# Mutating a helical minibinder against Imm1

The target was the Streptomyces immunity protein Imm1: MTNRMEPTEGDLLLAELAALGRHAFPGEEGGMTFLIMAADPGAPDDEDAAYGVLHVLMHAGERADRPAADHREPWSAYLHAADGTYLTTLVNGSPTPLDAVADAARCAREVTERLSRRRRGNFPPVARRFCTF

The starting binder had 71 residues in three helices: QDLREFQREFAEILRAVESGGGSSDLKEEAFQLFFQVMFEVRKNGDVKYKDELKALKKEIRSLFKELRKSQ

The two are predicted to dock like this:
Amino acid sequence: MTNRMEPTEGDLLLAELAALGRHAFPGEEGGMTFLIMAADPGAPDDEDAAYGVLHVLMHAGERADRPAADHREPWSAYLHAADGTYLTTLVNGSPTPLDAVADAARCAREVTERLSRRRRGNFPPVARRFCTF
Amino acid sequence: QDLREFQREFAEILRAVESGGGSSDLKEEAFQLFFQVMFEVRKNGDVKYKDELKALKKEIRSLFKELRKSQ
Repeated sequence: MTNRMEPTEGDLLLAELAALGRHAFPGEEGGMTFLIMAADPGAPDDEDAAYGVLHVLMHAGERADRPAADHREPWSAYLHAADGTYLTTLVNGSPTPLDAVADAARCAREVTERLSRRRRGNFPPVARRFCTF
Repeated sequence: QDLREFQREFAEILRAVESGGGSSDLKEEAFQLFFQVMFEVRKNGDVKYKDELKALKKEIRSLFKELRKSQ
């Protein structure tokens, strides 16, 4: 009867983002779990609204909801246009050792820093065939 | 927005992985394509294309399974 035992890897990243003033939401589709968040911190604080604006998708391999002790894929984060078009990768890499707490903090910091820096300019790359949406 | 086009693209990535090309670039492309398909399904709903969506989900699971095995 102990359903409050262990945070997920996603819970750690949600907390790190919140500490940096960002609110992401858990999502699930097709057996894959992830976090989604609007790129603009001033966007409506609502999961459905995030899909309709410039947004970030985050996942650790095919999941974002493993227990933190089972964090075995590094976090990745992708920036997408409001129409779903992939724009660029914000976070990639394979930290070693792969620690759930450190990786969540890394991902949150890099996403937040990259979004702040890019606020001043366009997100350039739409030349890939996967961006035909 | 064509689900058949998405299925074709996943199949191309799967063939590349099966031919020994399980690079991080292919893994990233697979995830990006998955999110684009997910967005399209969410926007249009899945009722009209139920069988095509089931087939696509199977292709996606097969691809991720192969990606884990290749690297």

The site on Imm1 centred on strands carrying Met32, Phe34, Leu57, Tyr78 and several histidines, with acidic residues, glycine-rich loops and an Arg128–Arg129–Phe130 segment nearby. All the structures and binding outcomes here were computed, not measured. Each step mutated the best design so far, the incumbent, and was judged against it.

1. The p.Arg68Gln variant's predicted engagement with the target remained about steady. The mutation removed a positive charge from the binder's third helix while keeping the position polar. Neither version could be placed reliably on Imm1, so there were no contacts to compare, and the starting design stayed.

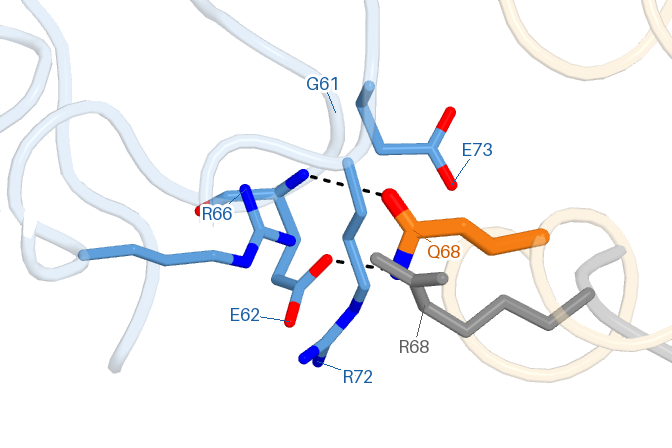
Close-up of p.Arg68Gln, with the old side chain in gray, the new one in orange, and target residues including Gly61, Glu62 and Glu73 in blue. The close-ups each come from a single predicted structure, whose polar contacts are dashed; the text goes by what most predictions agree on, which may be fewer bonds.

2. Next came p.Gln36Arg, which hurt predicted binding and was dropped. A neutral amide on the second helix had become a longer, positively charged side chain. That charge may have been unwelcome, but with the binding geometry still uncertain, no target residue could be blamed.

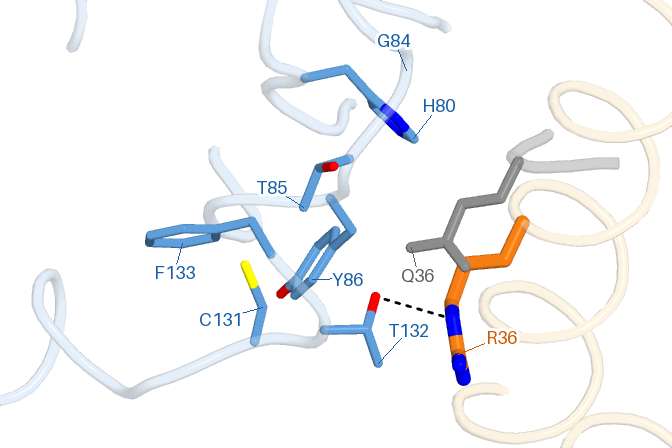
The p.Gln36Arg mutation, shown with target His80, Gly84, Thr85 and Tyr86.

3. Relative to the incumbent, p.Phe31Thr made the modelled interaction weaker. Here the second helix traded an aromatic ring for a small, polar, beta-branched residue. Lost hydrophobic surface or a less stable helix could have been responsible, although neither design docked convincingly enough to tell. The binder kept Phe31.

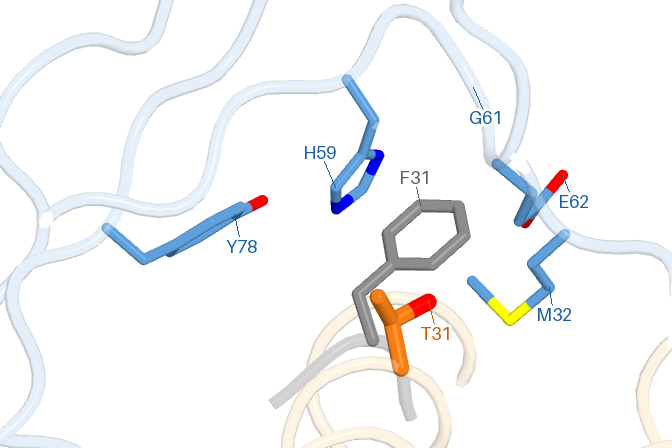
The p.Phe31Thr mutation, shown with target Met32, His59 and Tyr78.

4. Following p.Phe39Arg, the complex was predicted to be less stable. Another ring on the second helix had gone, this time for a flexible cation that is costly to bury. That suggested a preference for a nonpolar residue, though there was still no dependable geometry to check it against. Phe39 stayed in the binder.

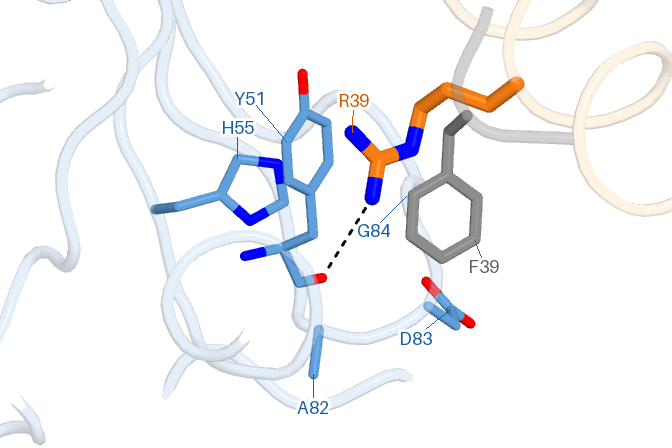
The p.Phe39Arg mutation, shown with target Tyr51, His55, Asp83 and Gly84.

5. Once p.Gln32Ile was introduced, the computed interaction strengthened. With glutamine at this second-helix position, the binder had lacked a well-defined placement; with isoleucine it had one, and the new side chain lay against target Tyr78 and Tyr86. A branched hydrocarbon can cover tyrosine rings without the cost of stripping water from an amide, which plausibly helped seat the helix. This variant became the incumbent.

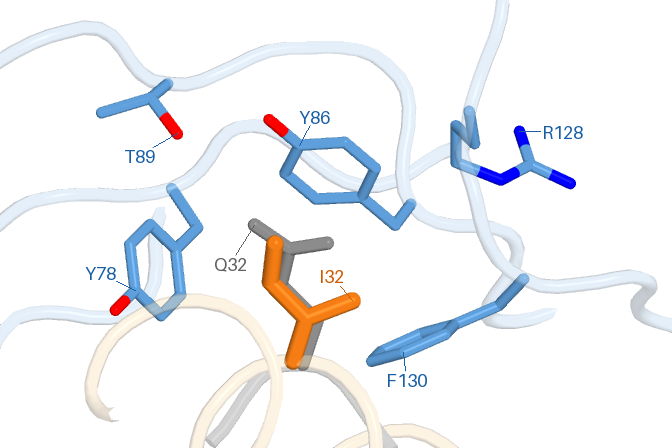
The p.Gln32Ile mutation, shown with target Tyr78, Tyr86, Thr89 and Arg128.

6. The p.Gln36Glu variant's predicted affinity rose far above the incumbent's. On the second helix, glutamine had only grazed target Gly84, Tyr86 and Arg128. Glutamate, similar in shape but negatively charged, formed a salt bridge with Arg128 and a hydrogen bond to the Tyr86 backbone. Meanwhile, binder Phe39 gained packing against target His55, and binder Arg42 switched its salt bridge from target Asp48 to Glu29. Charge complementarity seemed the likely reason, and would also explain why arginine had fared worse here in step 2. The mutation was carried forward.

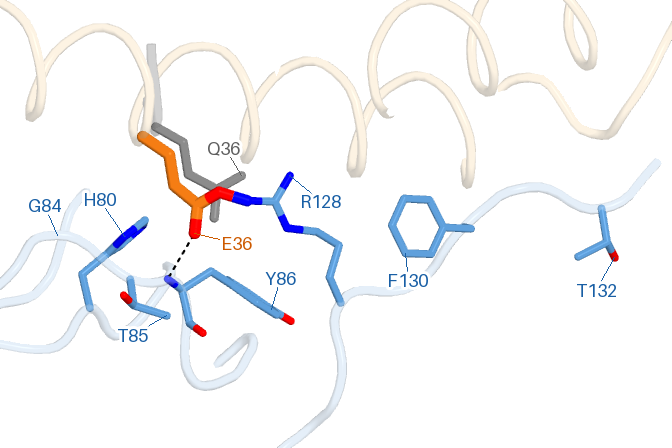
The p.Gln36Glu mutation, shown with target Gly84, Tyr86 and Arg128.

7. With p.Lys57Arg, modelled engagement with the target intensified. The third-helix lysine had rested against target Glu29 and formed a salt bridge with it; arginine kept the bridge and packed against target Gly30, perhaps because its flat guanidinium group suited the exposed backbone. Binder Arg42 also regained its bridge to target Asp48, while binder Phe34 and Arg61 lost their packing with target Glu29 and Met32, respectively. Arg57 joined the incumbent.

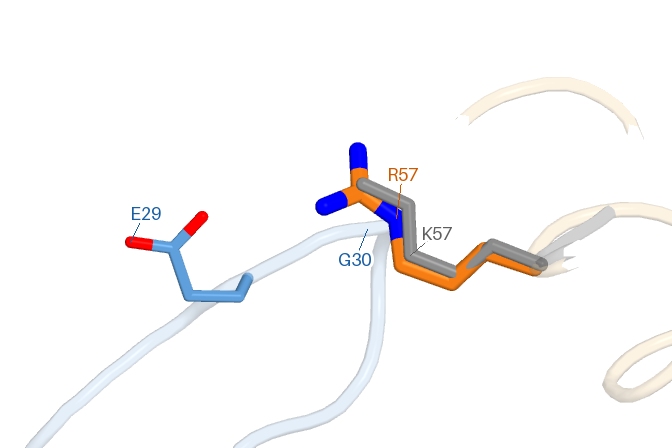
The p.Lys57Arg mutation, shown with target Glu29 and Gly30.

8. Then came p.Phe34Trp, which made little difference to predicted binding. The larger ring on the second helix still met target Met32 and also reached Glu29. Binder Arg61 and Phe64 gained contact with that methionine, but binder Phe35 lost it, and binder Arg57 let go of target Glu29 and Gly30. The gains and losses apparently cancelled, and the incumbent stood.

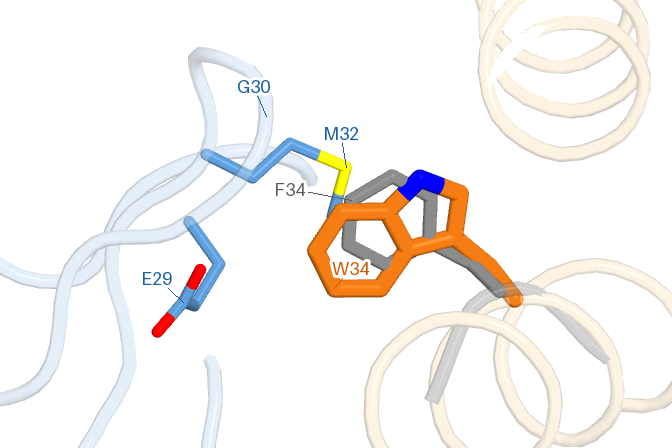
The p.Phe34Trp mutation, shown with target Glu29, Gly30 and Met32.

9. Compared with the incumbent, p.Phe64Arg made the computed interaction far weaker. The third-helix phenylalanine had leaned on target Glu62, so one might have expected arginine to pair with that acid. Instead it found no lasting partner, the binder shifted, and binder Arg42 and Arg57 lost salt bridges to target Glu29. The ring had probably helped hold the helix in position, and it was retained.

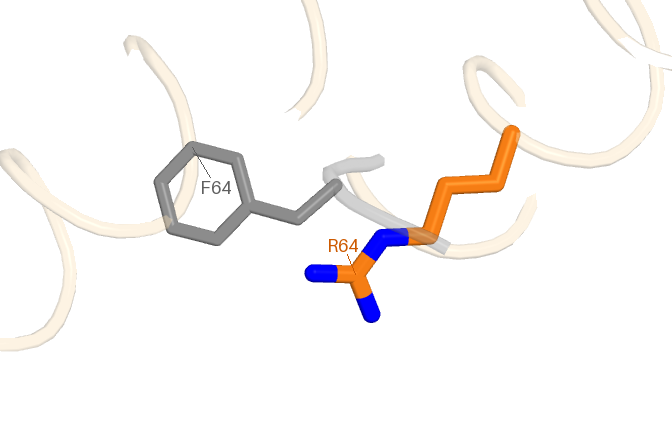
The p.Phe64Arg mutation, with the earlier binder overlaid on the variant's pose.

10. After p.Phe39His, the modelled complex was about equally stable. On the second helix, phenylalanine had contacted target Tyr51, His55, Asp83 and Gly84. Histidine exchanged the Asp83 contact for His80 and hydrogen-bonded to His55. Binder Lys43 gained a hydrogen bond to the target's Asp83 backbone, while binder Met38 left target Leu57. New polar contacts may have compensated for a less hydrophobic ring, but the incumbent kept phenylalanine.

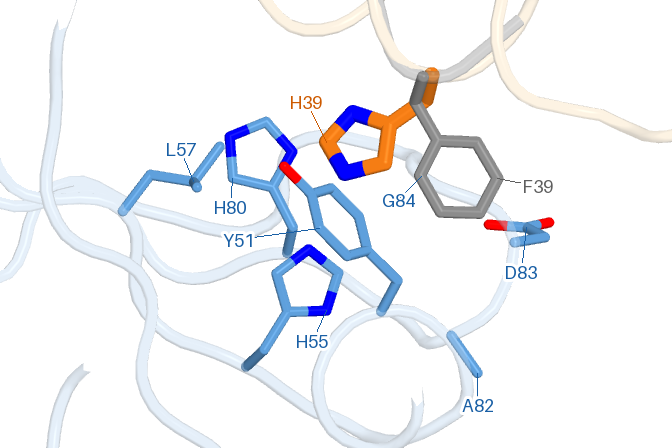
The p.Phe39His mutation, shown with target Tyr51, His55, His80 and Gly84.

11. When p.Glu12Trp went in, the predicted interaction weakened sharply. The first-helix glutamate had lain against target Phe130, yet tryptophan, despite its aromatic surface, made no persistent contact with Imm1. Binder Met38, Arg57 and Arg61 also lost interactions with target Leu57, Glu29 and Gly31, respectively. The bulky indole may have disturbed how the helices sat together. It was not kept.

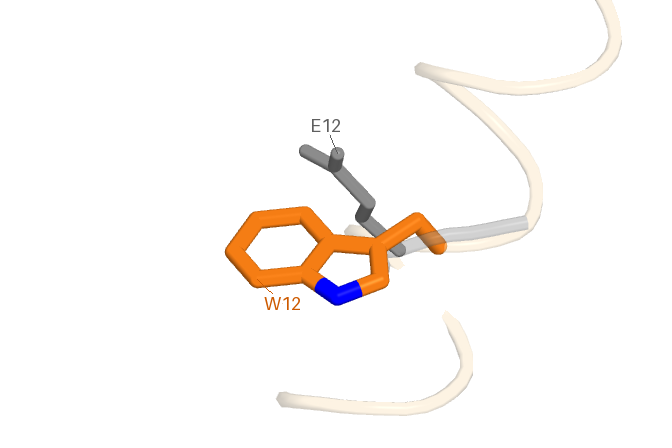
The p.Glu12Trp mutation, with the earlier binder overlaid on the variant's pose.

12. The p.Leu26Val variant's expected affinity sank far below the incumbent's. Both side chains touched target Phe130, so the local contacts did not explain the drop. Farther away, binder Phe39 lost target His55, and binder Arg57 lost target Glu29 and Gly30. Valine, shorter and less suited to helices, possibly altered the seating of the second helix. Leucine stayed.

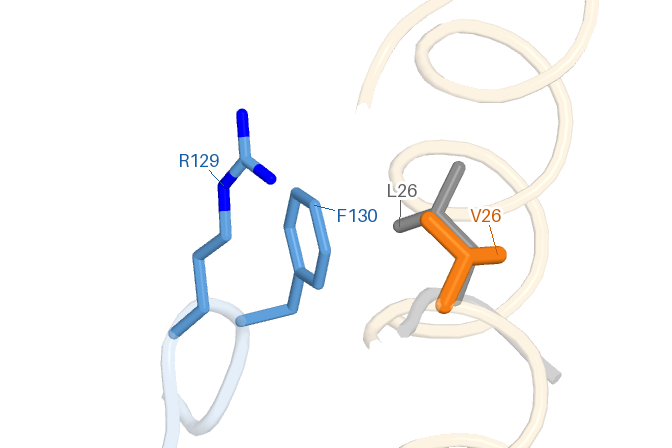
The p.Leu26Val mutation, shown with target Arg129 and Phe130.

13. The p.Arg68Leu variant was predicted to engage the target more strongly. Near the end of the third helix, arginine's salt bridge with target Glu62 gave way to leucine packing against target Gly61 and Glu73. Binder Phe64 picked up target Met32, binder Lys65 met Glu62 as binder Phe31 left it, and binder Gln71 hydrogen-bonded to Glu73. A closer nonpolar fit seemed to outweigh the ion pair, consistent with polar glutamine having brought no gain in step 1, albeit in a different background. This became the incumbent.

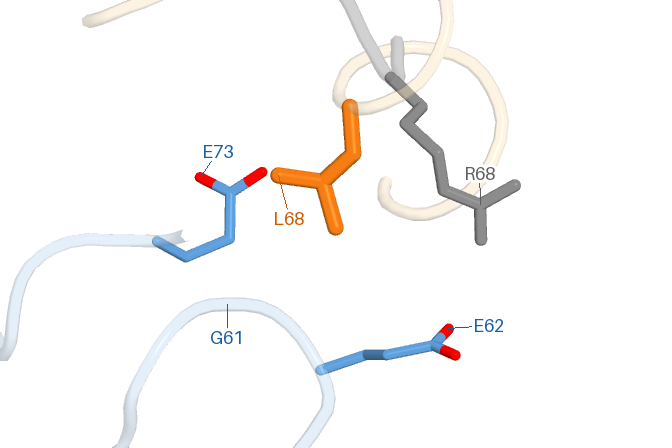
The p.Arg68Leu mutation, shown with target Gly61, Glu62 and Glu73.

14. That brought us to p.Ser24His, which left computed binding essentially unchanged. Serine, at the start of the second helix, had made no consistent target contact, whereas histidine reached target Asn92 with a hydrogen bond. At the rim of an interface such a bond competes with water, which may be why it added so little. The mutation was set aside.

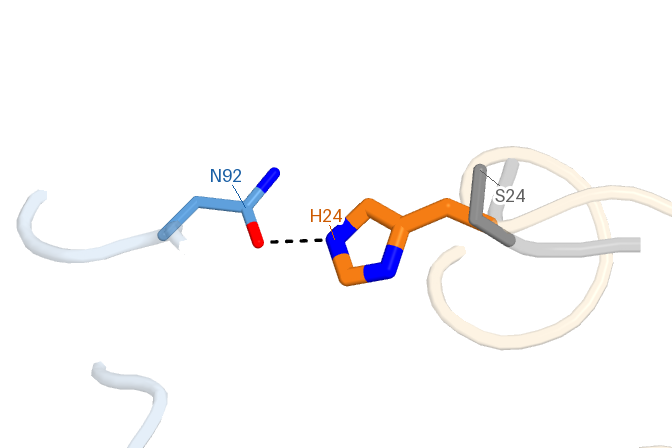
The p.Ser24His mutation, shown with target Asn92.

15. Relative to an incumbent now carrying Leu68, p.Phe39His made the predicted interaction far weaker. The second-helix histidine again hydrogen-bonded to target His55 and touched His80 and Gly84, but this time gave up phenylalanine's contact with Tyr51 as well as Asp83. The binder moved, and its Glu9 and Arg57 lost their salt bridges to target Arg128 and Glu29. Only binder position 68 differed from step 10, so the fit favored by leucine may have depended more heavily on Phe39, which was retained.

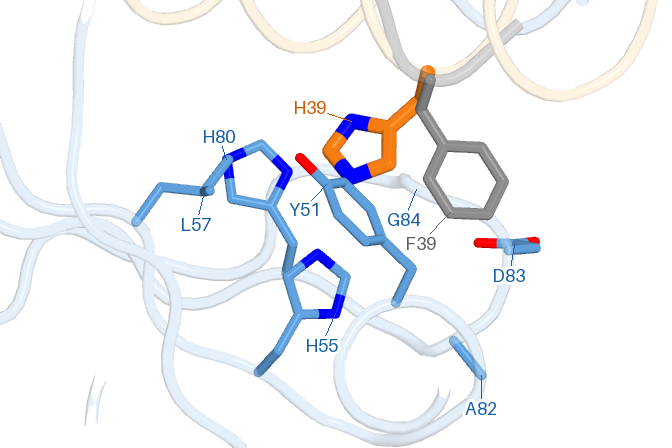
The p.Phe39His mutation, shown with target Tyr51, His55, His80 and Asp83.

16. Following p.Arg61Leu, the computed complex was less stable. On the third helix, arginine had both packed against target Gly31 and hydrogen-bonded to its backbone. Leucine preserved the packing, but its side chain had no donor for the bond, a likely source of the decline. Binder Glu36 also lost its bridge to target Arg128, and binder Met38 and Lys65 came away from target Leu57 and Glu62. The incumbent stood.

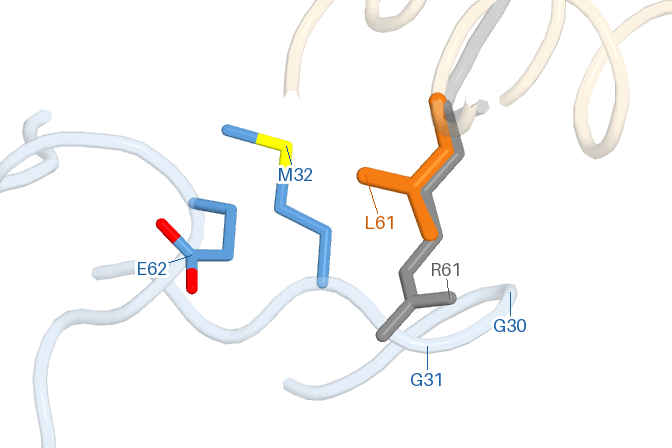
The p.Arg61Leu mutation, shown with target Gly30, Gly31, Met32 and Glu62.

The best design overall carried p.Gln32Ile/p.Gln36Glu/p.Lys57Arg/p.Arg68Leu. Its predicted binding was far better than the starting design's, and its interface was modelled with confidence.

Its sequence was: QDLREFQREFAEILRAVESGGGSSDLKEEAFILFFEVMFEVRKNGDVKYKDELKALRKEIRSLFKELLKSQ

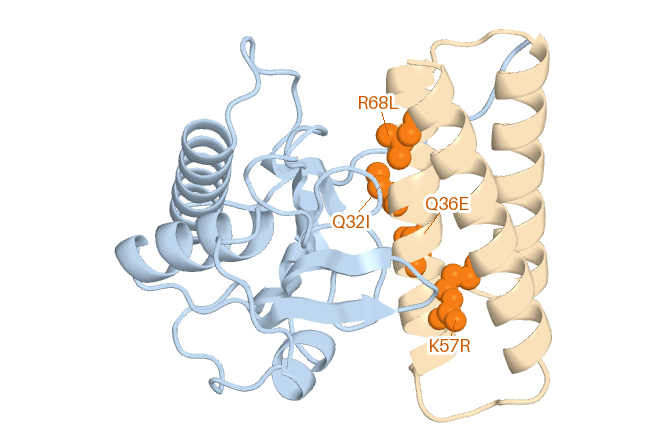
The whole final complex, with the target in pale blue, the binder in pale orange, and side chains that differ from the start as orange spheres.

So what did Imm1 want from a binder? The predictions favored a hydrophobic face on the second helix. Binder Phe31, Phe34, Phe35 and Met38 together covered the strands around target Met32, Phe34, Leu57 and His59. Beside them, the models preferred an aliphatic Ile32 against target Tyr78 and Tyr86, and a nonpolar ring at binder position 39 against target Tyr51 and His55. On the third helix, aromatic Phe64 and aliphatic Leu68 extended that surface.

Around this core, the predictions favored matched charges and bonds to the target's backbone: above all an acid at binder position 36 for target Arg128 and Tyr86, along with arginines at 57 and 61 for target Glu29 and Gly31. Binder Glu9, Glu29 and Arg42 also paired with target Arg128, Arg129 and Asp48, respectively, though no mutation tested them.

The changes to avoid, by these predictions, were arginine at binder positions 36, 39 or 64, threonine at 31, leucine at 61, tryptophan at 12 and valine at 26. Histidine at 39 was tolerated in one background and very costly in another, which left phenylalanine the safer choice.